Target, a cupin domain-containing protein from Bacteroidota: MVKRKAEYESFEKEQALGFLYQRILTKSIKNSTVDIVLLELEPDATRPMVTTEAFEYKYILAGNIKYIFDDQEIELSAGDSLLFDGRLSHTPRNIGKDKAIMLIIYFFEETRA

Starting minibinder, 69 residues: DEEELYEENKELFREILSAYGVSEEDAIFLPIRLIDEDGEYEMFVFVFVFKDEDGDYVIFVFVYRRRRR

The predicted pose of the binder on its target:
Amino acid sequence: MVKRKAEYESFEKEQALGFLYQRILTKSIKNSTVDIVLLELEPDATRPMVTTEAFEYKYILAGNIKYIFDDQEIELSAGDSLLFDGRLSHTPRNIGKDKAIMLIIYFFEETRA
Amino acid sequence: DEEELYEENKELFREILSAYGVSEEDAIFLPIRLIDEDGEYEMFVFVFVFKDEDGDYVIFVFVYRRRRR
Repeated sequence: MVKRKAEYESFEKEQALGFLYQRILTKSIKNSTVDIVLLELEPDATRPMVTTEAFEYKYILAGNIKYIFDDQEIELSAGDSLLFDGRLSHTPRNIGKDKAIMLIIYFFEETRA
Repeated sequence: DEEELYEENKELFREILSAYGVSEEDAIFLPIRLIDEDGEYEMFVFVFVFKDEDGDYVIFVFVYRRRRR
């Protein structure tokens, strides 16, 4: 499946000013849903800690991002990736001076969880 | 079987890049394999990411799900 920039569905979450989400693909395959999002994060953007009922894979396309968890922080640069259980409380922070861009893949398994 | 899917998608990646005039070193190929909790199904997600001539990201996604034995 091909998705071009003009086909992306842009959205913002209520508590995430400076977070521009672009949904690339949402596909349900029997008991699983894959949701693919491009996130652009402005340098001074912040959001509260959140949880998601999914595993989250993050691939940094540009910039420098710090992922903040309750007990640790993980710094990522372009080309780095991170897979974590989204049920852990988390939030990203752009620690660079330019817009950061990352690919997010959510893996939902509602019937097996 | 997973090697077959990987090679098919790697070849597709190269074909798409050629059509866009983009070299492999300037593009990203992400092969992701997930197995559900009881091991009954597996999911493969192949993501191709590169920039077009305008500097905008172009993203291709291929998702495969199939029953394991």

The site consists mostly of target strands, with nonpolar side chains such as Leu25, Val34, Leu103 and Phe107 alongside charged ones such as Lys5, Lys30 and Glu109. The binder meets it mainly through three strands. All structures here, and every gain, loss or tie in binding, are computed rather than measured.

## Mutant 1

Problem: Binder Leu34 touches target Phe107, Tyr41 hydrogen-bonds to target Lys30, and Val49 meets target Leu61. What does p.Leu34Ile + p.Tyr41Glu + p.Val49Ile do?

Solution: Predicted binding hardly changes. The binder shifts and Glu41 loses the hydrogen bond, but both isoleucines preserve nonpolar contacts, which may suffice. The start remains the template, the design each mutant builds on until a better one appears.

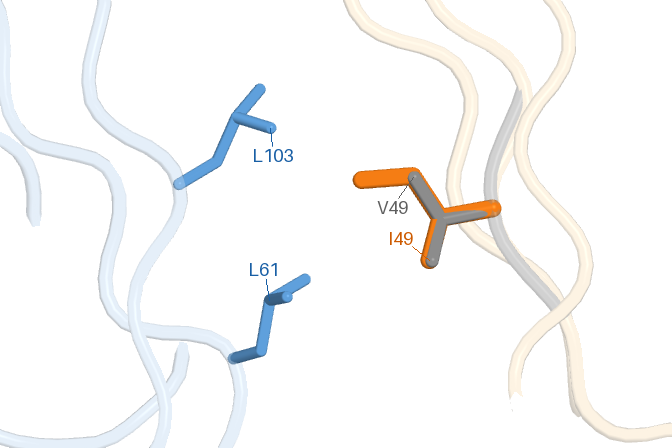
Binder p.Val49Ile near target Leu61 and Leu103, with the old binder overlaid on the new pose (old side chain gray, new orange, target blue). Throughout, dashed lines are the polar contacts of just the one model drawn; the text follows the consensus of the predictions, so the two can differ.

## Mutant 2

Problem: Binder Glu37 has no steady partner, while Arg65 touches target Ile29 and hydrogen-bonds to Ser32. What follows from p.Glu37Arg + p.Arg65Glu?

Solution: The pair is predicted to leave binding about level. Arg37 and Glu65 form salt bridges to target Glu109 and Lys27, perhaps offset by losing the Ser32 bond and binder Asp38's bridge to target Arg112.

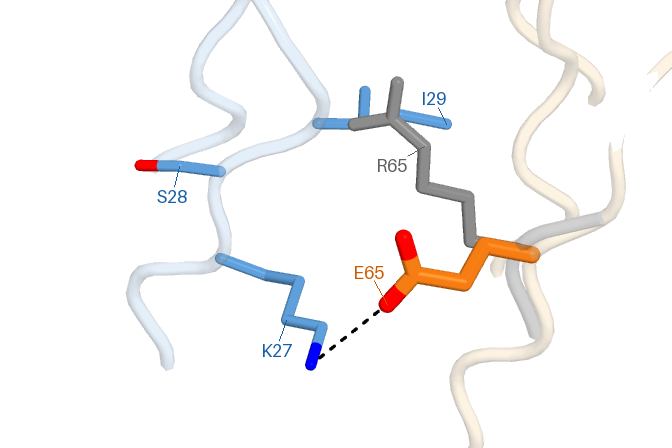
Overlay of p.Arg65Glu near target Lys27 and Ile29.

## Mutant 3

Problem: Binder Val45 grazes target Ile105 and Phe107, and Phe60 rests on target Val2. Does p.Val45Ile + p.Phe60Met matter?

Solution: Computed binding stays similar. Met60 keeps Val2, while Ile45 only brushes target Val34 and Ile36. The binder shifts and sheds contacts elsewhere, leaving the tie unexplained.

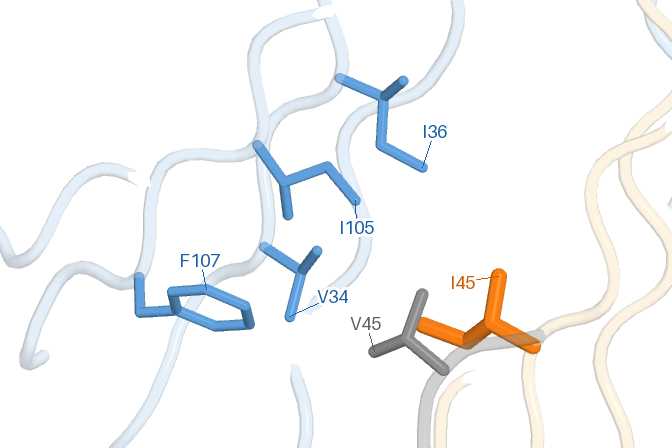
Mutation p.Val45Ile near target Val34, Ile36, Ile105 and Phe107.

## Mutant 4

Problem: Binder Val61 shares a backbone hydrogen bond with target Met1 and touches Leu25 and Ile36. How does p.Val61Tyr fare?

Solution: It is predicted to strengthen binding and becomes the template. Tyr61 keeps those contacts and adds packing against target Met1 and Ile24, so the ring's reach probably helps in this setting.

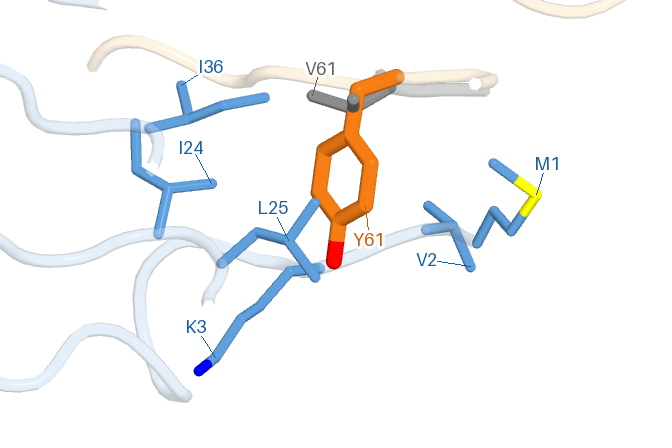
Mutation p.Val61Tyr near target Met1, Ile24, Leu25 and Ile36.

## Mutant 5

Problem: Binder Ile32 and Leu34 lie against target Tyr57 and Phe107, respectively. What about p.Ile32Arg + p.Leu34Phe?

Solution: Together they are predicted to weaken binding greatly, and no reliable pose emerges. Burying arginine's charge may be costly, though the phenylalanine could also contribute.

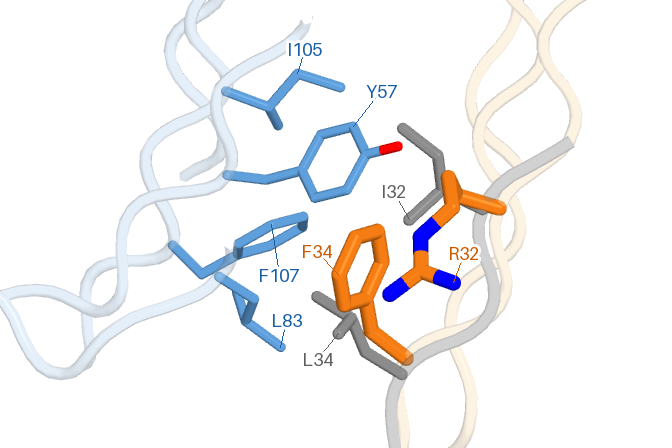
Mutations p.Ile32Arg + p.Leu34Phe with target Tyr57 and Phe107.

## Mutant 6

Problem: Binder Leu34 contacts target Phe107, and Val63 contacts target Ile29. What comes of p.Leu34Tyr + p.Val63Ile?

Solution: Binding is predicted to strengthen, and both mutations carry forward. Tyr34 touches target Phe55, Phe107 and Glu109, hydrogen-bonding to the last, while Ile63 adds target Val34. Tyrosine seems suited to aromatics beside an acid, but either mutation could be responsible.

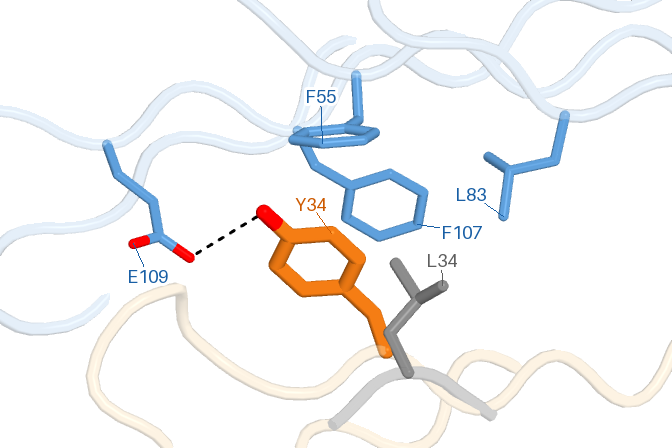
Mutation p.Leu34Tyr near target Phe55, Phe107 and Glu109.

## Mutant 7

Problem: Binder Ile35 skims target Glu109, while Tyr61 engages target Met1, Leu25 and Ile36. What does p.Ile35Lys + p.Tyr61Leu bring?

Solution: This mutant is predicted to weaken binding. The binder sits differently, with Leu61 on target Tyr59 and Leu103 and Lys35 just reaching target Lys5. Losing the backbone bond to Met1 may contribute.

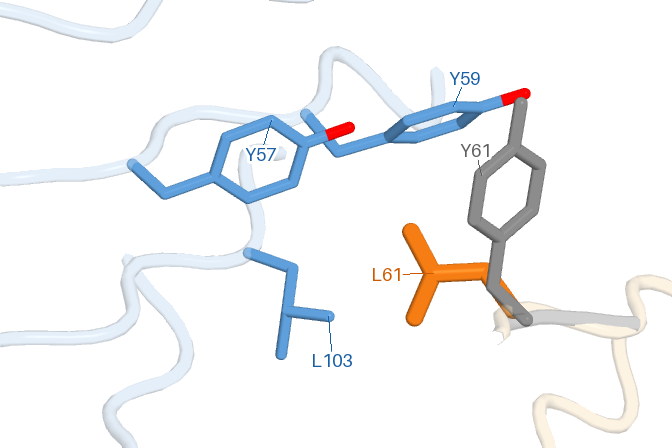
Overlay of p.Tyr61Leu near target Tyr59 and Leu103.

## Mutant 8

Problem: Binder Leu30 touches target Tyr59, and Arg65 lies against target Ile29 and the similarly charged Lys30. How does p.Leu30Lys + p.Arg65Met compare?

Solution: Predicted binding weakens. Met65 keeps both contacts without the repulsion, and binder Lys30 meets target Tyr57 and Tyr59. Partly burying that lysine may outweigh the relief.

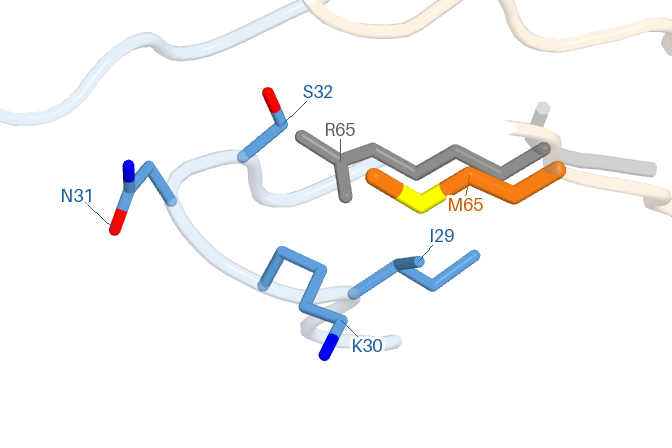
Mutation p.Arg65Met near target Ile29 and Lys30.

## Mutant 9

Problem: Binder Tyr57 contacts target Tyr8, Leu61 and Ile101, and Tyr61 contacts target Met1, Leu25 and Ile36. What happens with p.Tyr57Val + p.Tyr61Trp?

Solution: Binding is predicted to weaken sharply, and the binder cannot be placed with confidence. Valine may leave a gap, or tryptophan may crowd its neighbors.

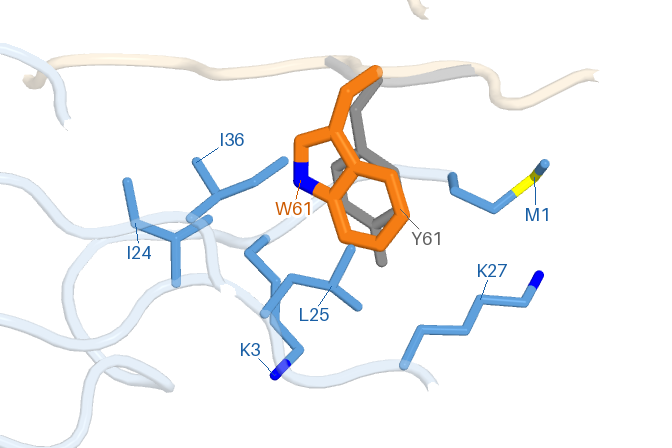
Mutation p.Tyr61Trp laid onto the template's pose, near target Met1, Leu25 and Ile36.

## Mutant 10

Problem: Binder Ile32 touches target Tyr57. Binder Asp36 and Glu37 sit near target Glu109, with Glu37 also bridging to target Arg87. What does p.Ile32Val + p.Asp36Leu + p.Glu37Ser do?

Solution: The trio is predicted to strengthen binding greatly and becomes the template. Val32 reaches target Tyr57, Ile105 and Phe107. Leu36 rests against Glu109, and Ser37 keeps a backbone hydrogen bond to it and adds another bond. Removing two acids beside a glutamate plausibly helps, though no mutation is isolated.

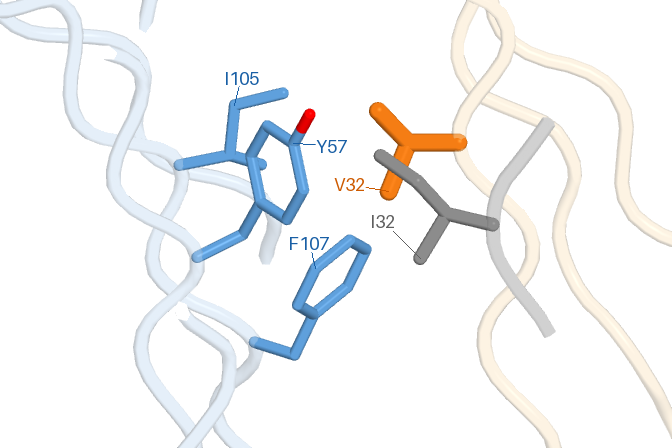
Mutation p.Ile32Val near target Tyr57, Ile105 and Phe107.

## Mutant 11

Problem: Binder Met43 leans on target Val34, while binder Tyr64 lacks a lasting contact. What follows from p.Met43Trp + p.Tyr64Met?

Solution: A large weakening is predicted, with no dependable pose. Tryptophan may be too bulky for a space that flexible methionine fits.

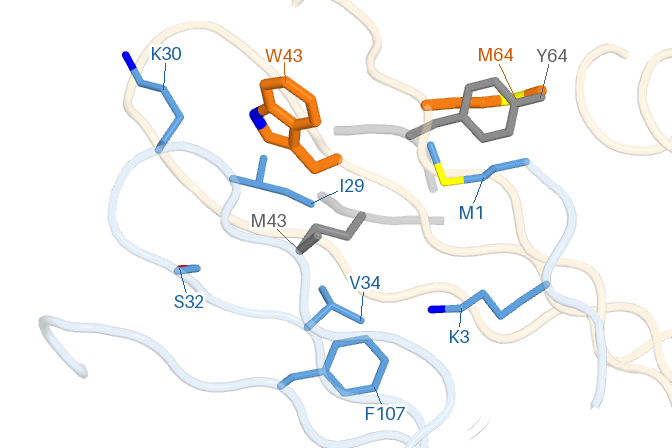
Mutations p.Met43Trp + p.Tyr64Met with target Met1, Val34 and Phe107.

## Mutant 12

Problem: Binder Leu36 and Ser37 engage target Glu109, and Tyr61 covers target Ile24, Leu25 and Ile36. How does p.Leu36Asp + p.Ser37Glu + p.Tyr61Ile fare?

Solution: It is predicted to weaken binding markedly. Ile61 keeps that packing and makes a backbone bond to target Met1. The likelier cause is renewed repulsion between the acids and Glu109, despite Glu37's salt bridge to target Arg87.

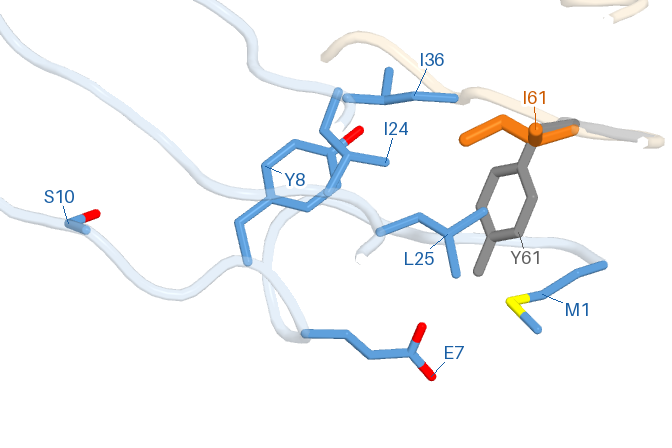
Mutation p.Tyr61Ile near target Met1, Ile24, Leu25 and Ile36.

## Mutant 13

Problem: Binder Ile28 meets target Tyr59; Tyr34 meets target Phe55, Phe107 and Glu109; Ile63 meets target Leu25, Lys27 and Val34. What about p.Ile28His + p.Tyr34Leu + p.Ile63Met?

Solution: Predicted binding weakens severely, and the pose is too uncertain to assign contacts. Losing tyrosine's ring and hydroxyl is one possible cause.

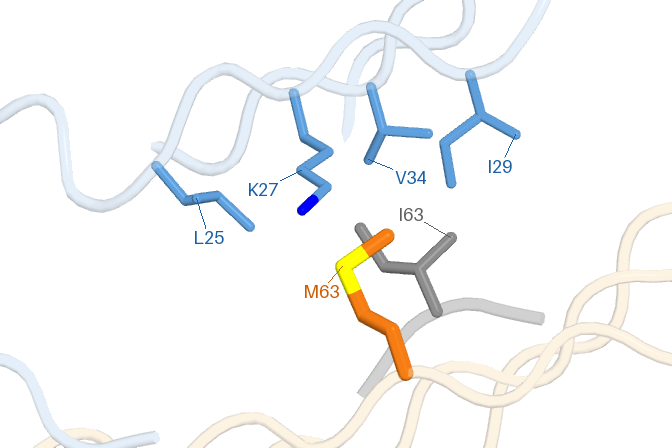
Mutation p.Ile63Met with target Leu25, Lys27 and Val34.

## Mutant 14

Problem: Binder Tyr34 and Ser37 hydrogen-bond to target Glu109, with the ring against target Phe55 and Phe107. What comes of p.Tyr34Ile + p.Ser37Glu?

Solution: These mutations are predicted to weaken binding greatly. The binder shifts, Ile34 keeps only Phe107, and Glu37 meets target Asn31. The lost hold on Glu109 probably matters.

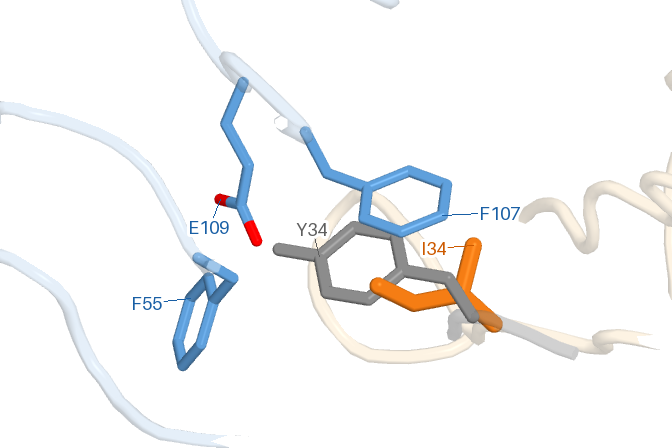
Mutation p.Tyr34Ile near target Phe55, Phe107 and Glu109.

## Mutant 15

Problem: Binder Phe60 currently has no stable partner, and Ile63 touches target Leu25, Lys27 and Val34. What does p.Phe60Trp + p.Ile63Leu bring?

Solution: Little change in binding is predicted. Trp60 gains target Ala6 and binder Ile59 gains target Leu38, while Leu63 loses Leu25, apparently an even trade.

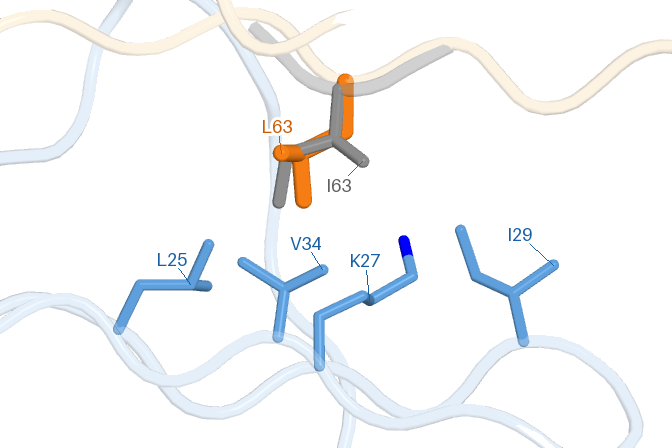
Mutation p.Ile63Leu near target Leu25, Lys27 and Val34.

## Mutant 16

Problem: Binder Leu12, in the helix, makes no steady contact, while Tyr61 covers target Ile24, Leu25 and Ile36. How does p.Leu12Arg + p.Tyr61Val compare?

Solution: The pair is predicted to strengthen binding and becomes the template. Val61 drops Ile24 but restores the backbone bond to target Met1, and Arg12 finds no lasting partner. Since tyrosine beats valine earlier, the altered interface or Arg12 may be responsible; the contacts do not settle it.

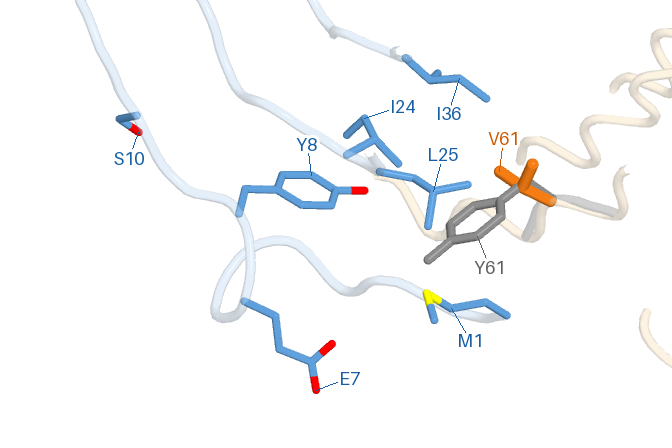
Mutation p.Tyr61Val near target Met1, Leu25 and Ile36.

## Mutant 17

Problem: Binder Ile28 touches target Tyr59, Tyr34 engages target Phe55, Phe107 and Glu109, and Leu36 also meets Glu109. What happens with p.Ile28Leu + p.Tyr34Leu + p.Leu36His?

Solution: Binding is predicted to weaken steeply. Leu28 keeps Tyr59 and His36 hydrogen-bonds to Glu109, but Leu34 retains only Phe107, again suggesting that the tyrosine matters.

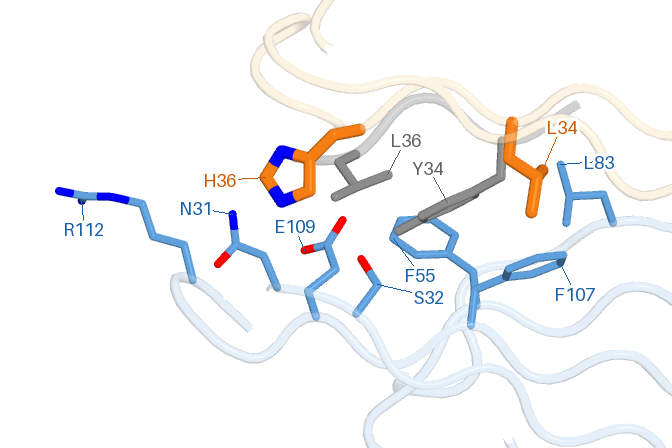
Mutations p.Tyr34Leu + p.Leu36His near target Phe55, Phe107 and Glu109.

## Mutant 18

Problem: Binder Tyr20 hydrogen-bonds to target Arg4, Phe60 touches target Val2, and Arg65 contacts target Ile29, Lys30 and Asn31. What does p.Tyr20Trp + p.Phe60Leu + p.Arg65Leu do?

Solution: It is predicted to weaken binding. Trp20 and Leu60 lose their partners, and Leu65 lacks the hydrogen bond to Asn31. New packing elsewhere apparently fails to compensate.

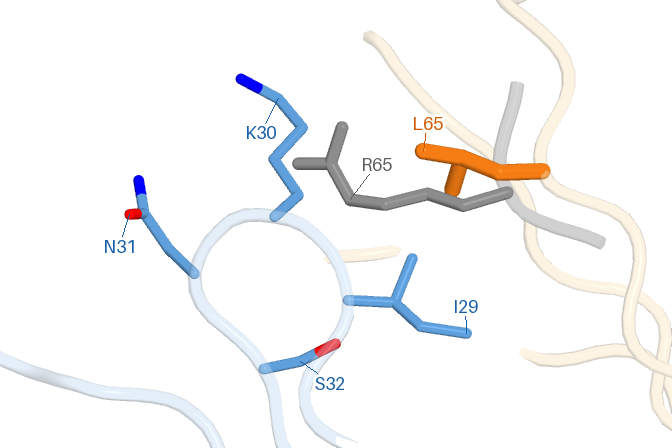
Mutation p.Arg65Leu near target Ile29, Lys30 and Asn31.

## What this target wants

The best design is mutant 16, predicted to bind far more strongly than the start: DEEELYEENKERFREILSAYGVSEEDAIFLPVRYILSDGEYEMFVFVFVFKDEDGDYVIFVFIYRRRRR

It carries p.Leu12Arg + p.Ile32Val + p.Leu34Tyr + p.Asp36Leu + p.Glu37Ser + p.Val63Ile.

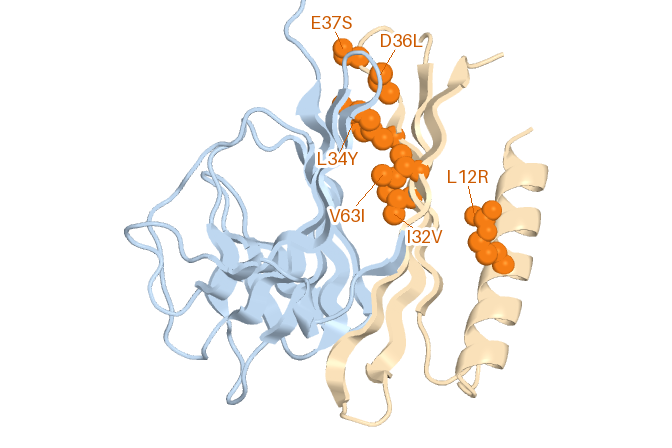
The final complex, target pale blue and binder pale orange, with side chains that differ from the start as orange spheres.

On the binder's first strand, the predictions favor aliphatic residues at 28, 30 and 32 against target Tyr59, Tyr57 and Ile105, and tyrosine at 34 to span target Phe55, Phe107 and Glu109. In the following loop, they favor uncharged Leu36 and Ser37 beside that glutamate.

On the third strand, they favor keeping binder Tyr57 against target Leu61 and Ile101, valine or tyrosine at 61 depending on context, and isoleucine or leucine at 63 against target Val34.

They disfavor acids at binder 36 and 37, positive charges at 30 and 32, and tryptophan at 43 and 61, although each warning comes from mutations made in combination.